How does a small helical protein hold on to a surface that is partly greasy and partly charged? The site considered here, on the T5 Orf172 DNA-binding domain-containing protein from Enterobacterales, mixes leucines and aromatic rings with acidic and basic side chains. A partner must cover the former without stranding the latter away from water.

Target sequence: MLEAITPIYEGKAELINKQIAPIVDKFERGYLYVLRLTNGYTKIGISADPTLRLKSLKRGLRSTGVEFDKLWLSVSHINYKENEKEALSFLAEKKKDGEFFKVSFKEALSVVKDLSVKTSFSLEEVEEKEAQRAKFNNWLNDIHGLPRQQKN

Starting binder, a 66-residue miniprotein: NGPLMTKEEFERRLAAIEARLERVGEAMRANPAAREEIQPDLFDALRDMERLNDEYERDERRRRRQ

Computed backbone of the complex, before any changes:
């Protein structure tokens, strides 16, 4: 089921003593973020651990004079990699370097606000993914001469 | 395809990229008029840092599943 994307944070990019716990699950959930920098660029990015990702970026920039300005951070969701790709495609014609775009924070937000999120799988989808994982693991075991895994 | 990246290896590779970013910062401060000319080096180093972070996040997720 797809829902409208919503932020869990929007504002100054100071990470005001707030920690967002890393997501740990089988199905690779993560976050989409929009980060305004003081050099006239806005970054679109993804991470399973945005607190640590943004700390790393901020630390790396500390001697360059480039600072964080504003941050928009999505809810946790499954299709975050697909959503990043779609958002980057909407800005593909803008002046850019990789995932850094010469666009305003508002323009980048206008792109991401129309995205949809999948936050859970159905029981059928979970069963299908577990079966596919088991088939892949059995294939890996076969080619390495190892015993097949048992079903849960 | 290789072994999972340890925290020590991640920090070592990150420190090397941070040293590159320090040199970019020095160049920008020394010649503000050349900022546009230097900016590709900034984004190259940031892209490498992002790839390293992506790799480490993937490896951490795999470790937690074991």
């Amino acid at each position: 089921m797809l829902e409208a994307i919503t932020p869990i944070y929007e504002g100054k990019a100071e990470l005001i003593n707030k920690q967002i716990a890393p997501i740990v699950d089988k199905f690779e959930r993560g976050y989409l973020y929009v980060l305004r920098l003081t050099n006239g660029y806005t970054k679109i990015g993804i991470s399973a651990d945005p607190t640590l990702r943004l700390k790393s970026l901020k630390r790396g920039l500390r001697s360059t004079g480039v600072e964080f300005d504003k941050l928009w951070l999505s809810v946790s969701h499954i299709n975050y990699k697909e959503n990043e790709k779609e958002a980057l495609s909407f800005l593909a014609e803008k002046k850019k370097d990789g995932e850094f775009f010469k666009v305003s924070f508002k323009e980048a937000l206008s792109v991401v606000k129309d995205l949809s999120v999948k936050t859970s799988f159905s029981l059928e989808e979970v069963e299908e993914k577990e079966a596919q994982r088991a088939k892949f693991n059995n294939w890996l075991n076969d080619i390495h001469g190892l015993p097949r895994q048992q079903k849960n | 395809n290789g072994p999972l990246m340890t925290k020590e290896e991640f920090e070592r590779r990150l420190a090397a990229i941070e040293a590159r970013l320090e040199r970019v910062g020095e160049a920008m401060r020394a010649n503000p008029a050349a900022r546009e000319e230097i900016q590709p080096d900034l984004f190259d180093a940031l892209r490498d840092m992002e790839r390293l972070n992506d790799e480490y996040e993937r490896d951490e997720r795999r470790r937690r599943r074991q």

All structures and effects below are computed by a structural model, so they are plausible but have not been measured. Each design makes replacements in the parent, the best binder so far.

Q: What happens on changing leucine 42 to tyrosine, in the binder's second helix?

A: This is expected to reduce affinity sharply. Leu42 only grazes the target's Asn39, Leu61, Thr64 and Val66. Tyrosine hydrogen-bonds to Thr64, but hydrogen bonds elsewhere, to the target's Ser63 and Tyr33, disappear. The larger ring may unsettle the fit.

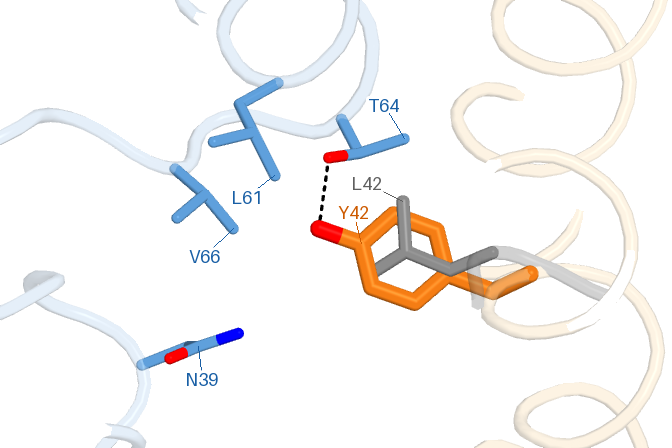
Leucine 42 to tyrosine near Asn39, Leu61, Thr64 and Val66, with the old side chain gray, the new one orange and target residues blue. Only one of the repeated predictions is pictured each time, with dashes for its possible hydrogen bonds; the text follows the consensus of the predictions, so the two can differ.

Q: How about leucine 21 to phenylalanine, in the first helix, with asparagine 53 to histidine, in the second?

A: The pair is computed to be favorable and becomes the parent. Phe21 still lies against the target's Gly60, where the absent side chain leaves room for a ring, and adds a backbone hydrogen bond to Ser63. His53 keeps asparagine's contact with the target's Arg53 and hydrogen bond to Ser56, while also reaching Leu52. Either replacement could be responsible.

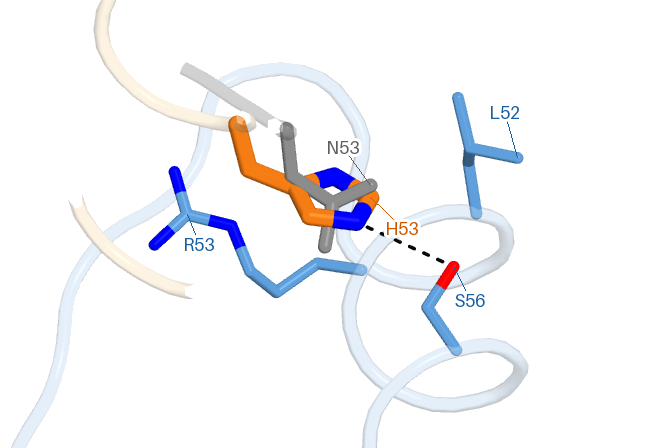
Asparagine 53 to histidine beside the target's Leu52, Arg53 and Ser56.

Q: What follows from glycine 25 to phenylalanine with arginine 61 to lysine?

A: The design scores far below the parent. Phe25 presses against the target's Ser63 and Thr64, which glycine hardly reaches, and the binder's Phe21 and Arg29 lose their hydrogen bonds to Ser63. Lys61 keeps arginine's bonds to the target's Arg29 backbone and Tyr80 but leaves Glu28. Crowding by the ring is a possible cause.

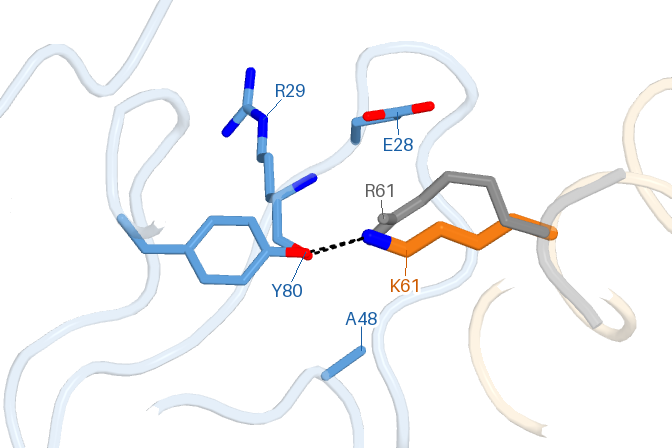
Arginine 61 to lysine near the target's Glu28, Arg29 and Tyr80.

Q: And arginine 29 to tryptophan with arginine 47 to glutamine?

A: These are predicted to be tolerated, and the parent stays. Trp29 donates a hydrogen bond to the target's Ser63 backbone, as arginine does. Uncharged Gln47 gives up the salt bridge to the target's Asp97, which therefore appears dispensable here.

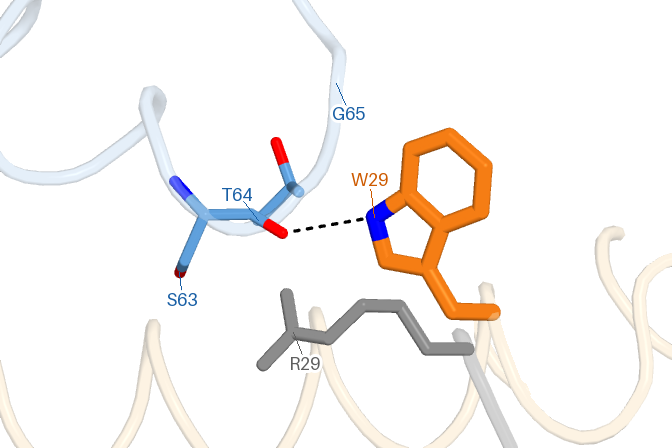
Arginine 29 to tryptophan near the target's Ser63 and Thr64.

Q: What does phenylalanine 21 to tyrosine do?

A: The predicted effect is negative. Tyr21 retains the contacts with the target's Gly60 and Ser63, while others, including the binder's Phe43 against the target's Tyr41, are lost. The added hydroxyl may be costly to bury.

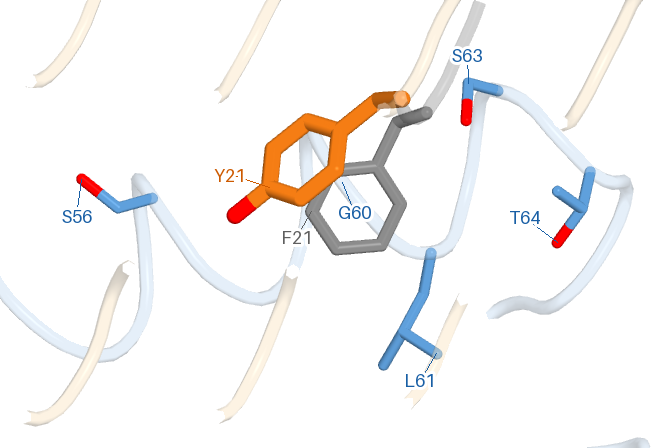
Phenylalanine 21 to tyrosine beside the target's Gly60, Leu61 and Ser63.

Q: What about glutamate 18 to proline, in the first helix?

A: The design scores level with the parent, which is kept. Proline removes a salt bridge to the target's Arg59 and usually strains a helix. New contacts elsewhere, such as the binder's Gln39 with the target's Asn39 and Tyr41, may compensate.

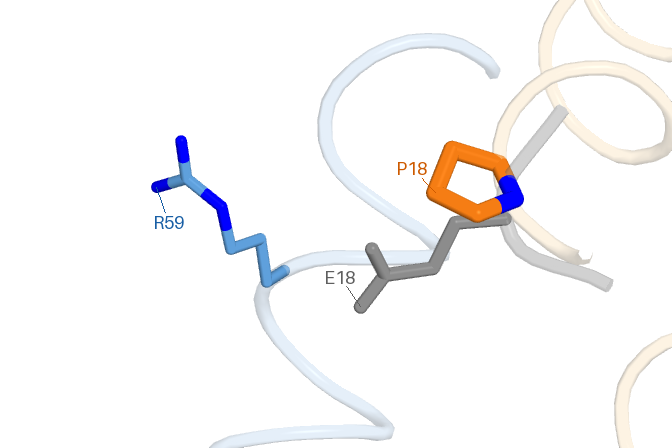
Glutamate 18 to proline near the target's Arg59.

Q: How does glutamate 22 to isoleucine fare with arginine 61 to lysine?

A: The predicted effect is neutral, and neither is kept. Ile22, like glutamate, only skims the target's Ser63. Lys61 this time loses the hydrogen bonds to the target's Arg29 and Tyr80 without evident cost, suggesting that Phe25 is the likelier cause of the earlier large drop.

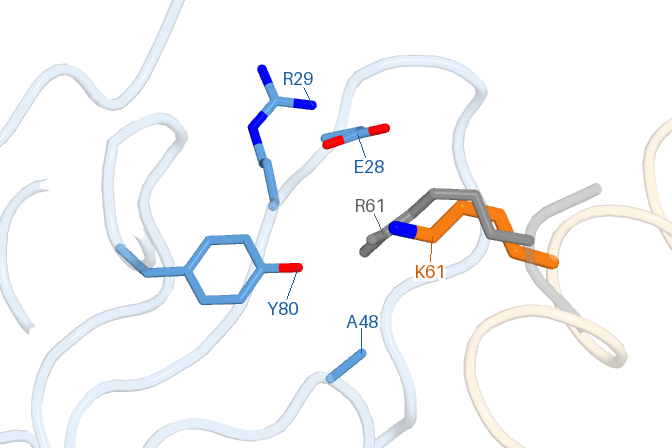
Arginine 61 to lysine near the target's Glu28, Arg29 and Tyr80.

Q: What of arginine 61 to methionine with arginine 65 to tyrosine, toward the end of the second helix?

A: Affinity is expected to hold steady, so the parent remains. Met61 rests against the target's Glu28 but lacks arginine's hydrogen bonds. Position 65 leaves the like-charged target Arg133, and its tyrosine bonds to the backbone of the target's Asp25 and Lys26.

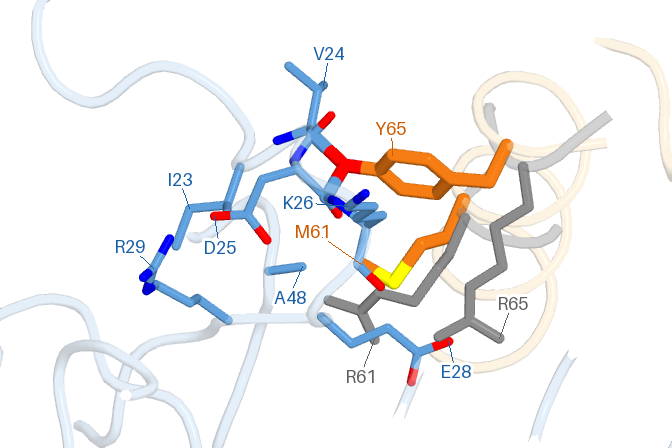
Arginine 61 to methionine and arginine 65 to tyrosine near the target's Asp25, Lys26 and Glu28.

Q: And arginine 65 to tyrosine alone?

A: This is computed to be neutral and is set aside. Tyr65 exchanges the target's Arg133 for Val24, Asp25 and Lys26, hydrogen-bonding to that loop's backbone. Such bonds may merely replace ones made with water.

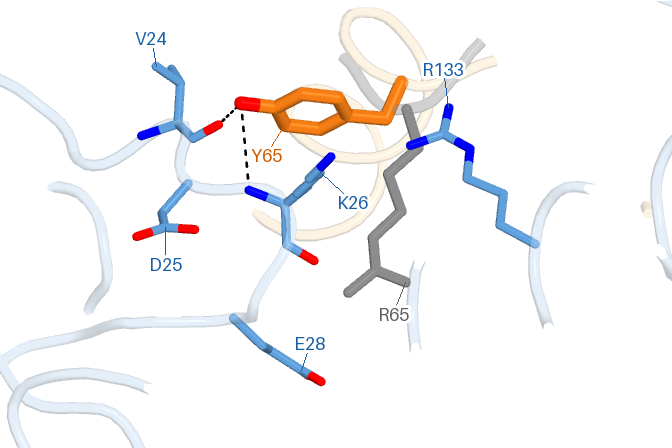
Arginine 65 to tyrosine near the target's Val24, Asp25, Lys26 and Arg133.

Q: What about arginine 65 to lysine?

A: Lysine is predicted to be tolerated, leaving the parent in place. It too moves off the target's Arg133, and only brushes Lys26 and Glu28. This position seems to contribute little.

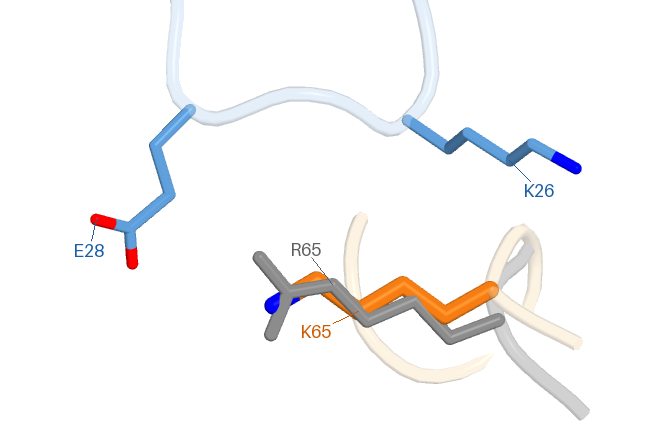
Arginine 65 to lysine near the target's Lys26 and Glu28, with the old binder overlaid on the new pose.

Q: What comes of phenylalanine 10 to isoleucine with histidine 53 to tyrosine?

A: The design scores about the same and is not adopted. Ile10 loses phenylalanine's contact with the target's Leu52. Tyr53 reproduces histidine's contacts with the target's Leu52, Arg53 and Ser56, hydrogen bond included, so either polar ring appears to fit.

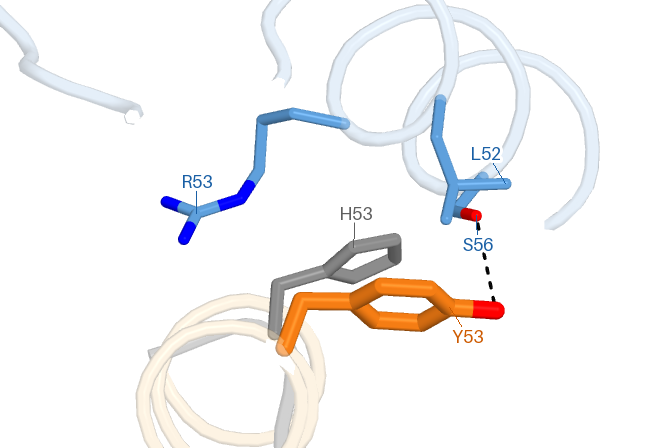
Histidine 53 to tyrosine beside the target's Leu52, Arg53 and Ser56.

Q: What happens with glutamate 50 to aspartate, midway along the second helix?

A: This is expected to enhance affinity, and it becomes the parent. Asp50 keeps the salt bridges to the target's Lys43 and Arg53 and remains near the like-charged Glu99, but no longer leans on Lys43 and Leu57. The binder's Gln39 gains contacts with the target's Asn39 and Tyr41, and its Leu42 with the target's Leu61. The shorter acid may let the helix seat better.

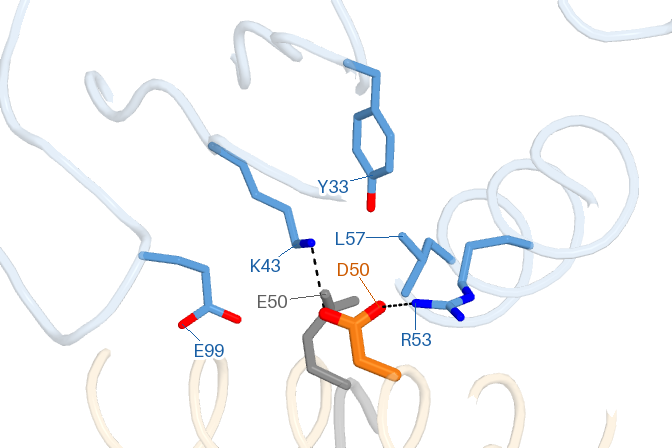
Glutamate 50 to aspartate among the target's Lys43, Arg53, Leu57 and Glu99.

Q: How about asparagine 1 to aspartate with glutamate 22 to histidine?

A: The predicted effect is negligible, and the parent stands. The binder's terminal residue loses a faint contact with the target's Leu140, while His22 settles more firmly than glutamate against the target's Ser63. Both positions look peripheral.

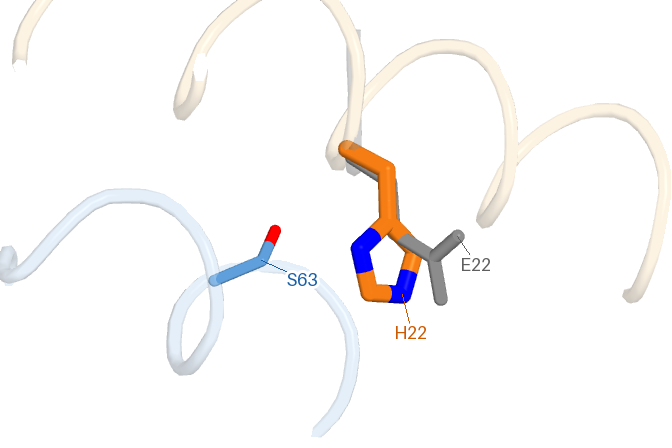
Glutamate 22 to histidine beside the target's Ser63.

Q: And phenylalanine 21 to leucine with methionine 28 to phenylalanine?

A: Together they are predicted to be tolerated, but are not carried forward. Leu21 keeps the target's Gly60 and Ser63 and trades Leu61 for Thr64. Phe28 also rests on Thr64, which methionine scarcely meets. Leucine may suffice at 21, or Phe28 may offset a loss.

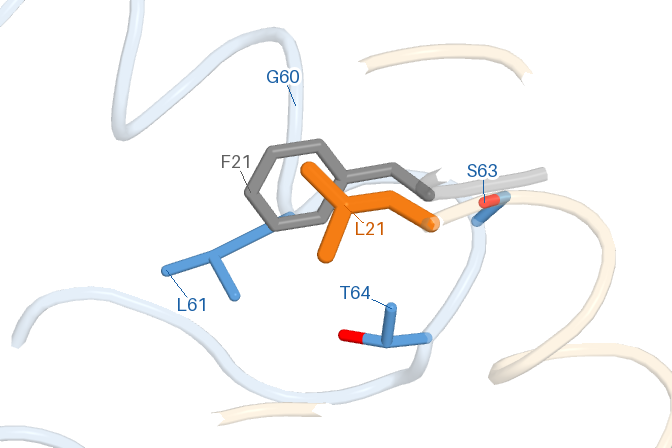
Phenylalanine 21 to leucine near the target's Gly60, Leu61, Ser63 and Thr64.

Q: What results from phenylalanine 10 to arginine with phenylalanine 43 to arginine?

A: The combination is computed to be unfavorable. Arg10 loses touch with the target's Leu52. Arg43 forms a salt bridge to the target's Asp97 but abandons Tyr41 and Phe100. Losing those aromatic contacts may outweigh the ion pair, though Arg10 could share the blame.

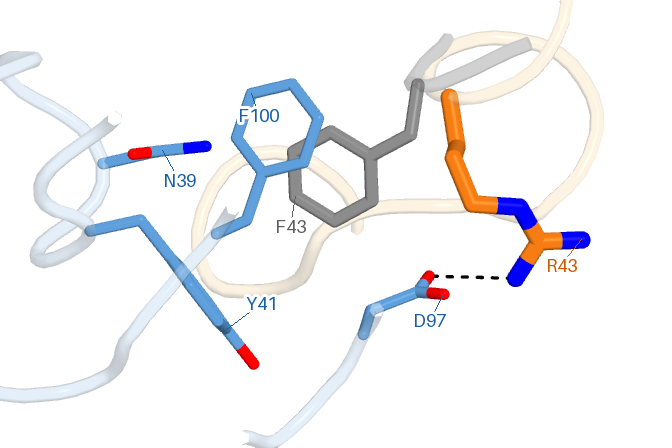
Phenylalanine 43 to arginine near the target's Tyr41, Asp97 and Phe100.

Q: What does phenylalanine 21 to tyrosine do now that the parent carries Asp50?

A: It is again predicted to be damaging. Tyr21 keeps the target's Gly60 and Ser63 but loses Leu61, and the binder's Arg47 loses a salt bridge to the target's Glu99. The repeat supports the inference that a hydroxyl is unwelcome here.

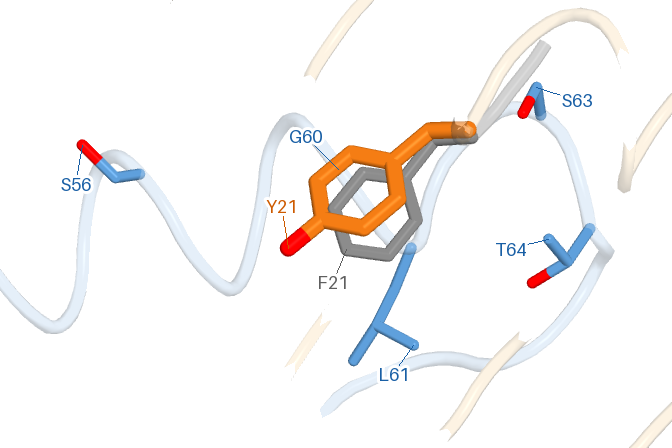
Phenylalanine 21 to tyrosine near the target's Gly60, Leu61 and Ser63.

Q: And phenylalanine 43 to methionine?

A: It scores below the parent. Met43 still meets the target's Asp97 and Phe100 but not Tyr41, and the binder's Leu42 comes away from the target's Leu61 and Thr64. Since methionine is also nonpolar, the ring's size and flatness probably matter.

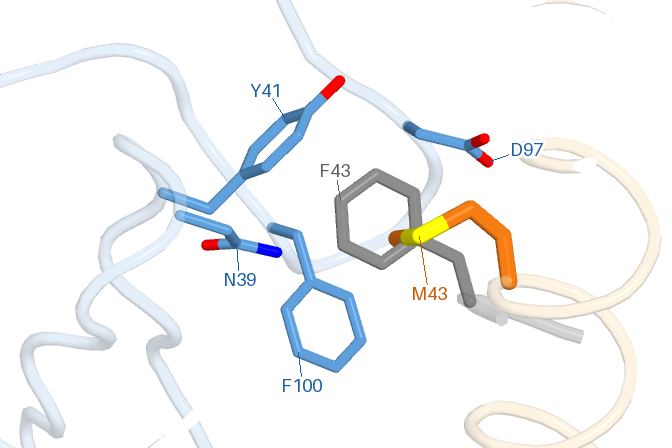
Phenylalanine 43 to methionine near the target's Tyr41, Asp97 and Phe100.

The best design overall carries leucine 21 to phenylalanine, glutamate 50 to aspartate and asparagine 53 to histidine. It scores far above the starting binder, and its interface is predicted with confidence.

Final binder: NGPLMTKEEFERRLAAIEARFERVGEAMRANPAAREEIQPDLFDALRDMDRLHDEYERDERRRRRQ

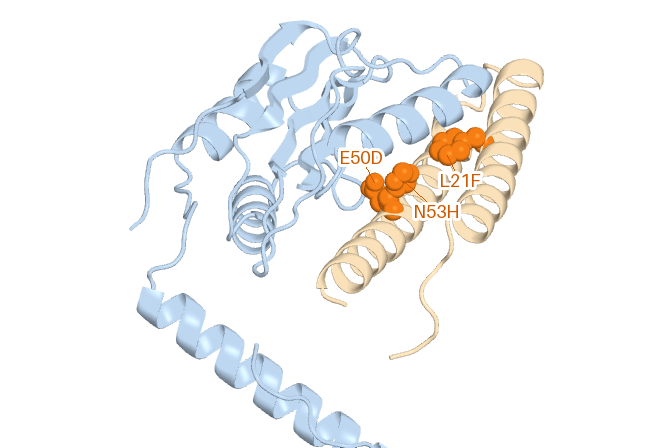
The final complex, with the target pale blue, the binder pale orange and side chains that differ from the start as orange spheres.

What does this target want? The predictions favor a nonpolar core: phenylalanine at binder position 43 against the target's Tyr41 and Phe100, phenylalanine or perhaps leucine at 21 over its Gly60, and leucine at 42 beside its Leu61. The binder's Leu46 and Met49, never varied, cover the target's Leu57.

Next to this core, the predictions favor aspartate over glutamate at 50, paired with the target's Lys43 and Arg53, and accept histidine or tyrosine at 53, bonded to its Ser56. The binder's Asp54 and Glu57, also untested, offer further salt bridges to the target's Arg53.

Binder positions 18, 22, 29, 47, 61 and 65 appear forgiving, and extra contacts there bring no predicted gain. The changes to avoid are tyrosine at 21 or 42, loss of the ring at 43 and, probably, a bulky residue in place of Gly25.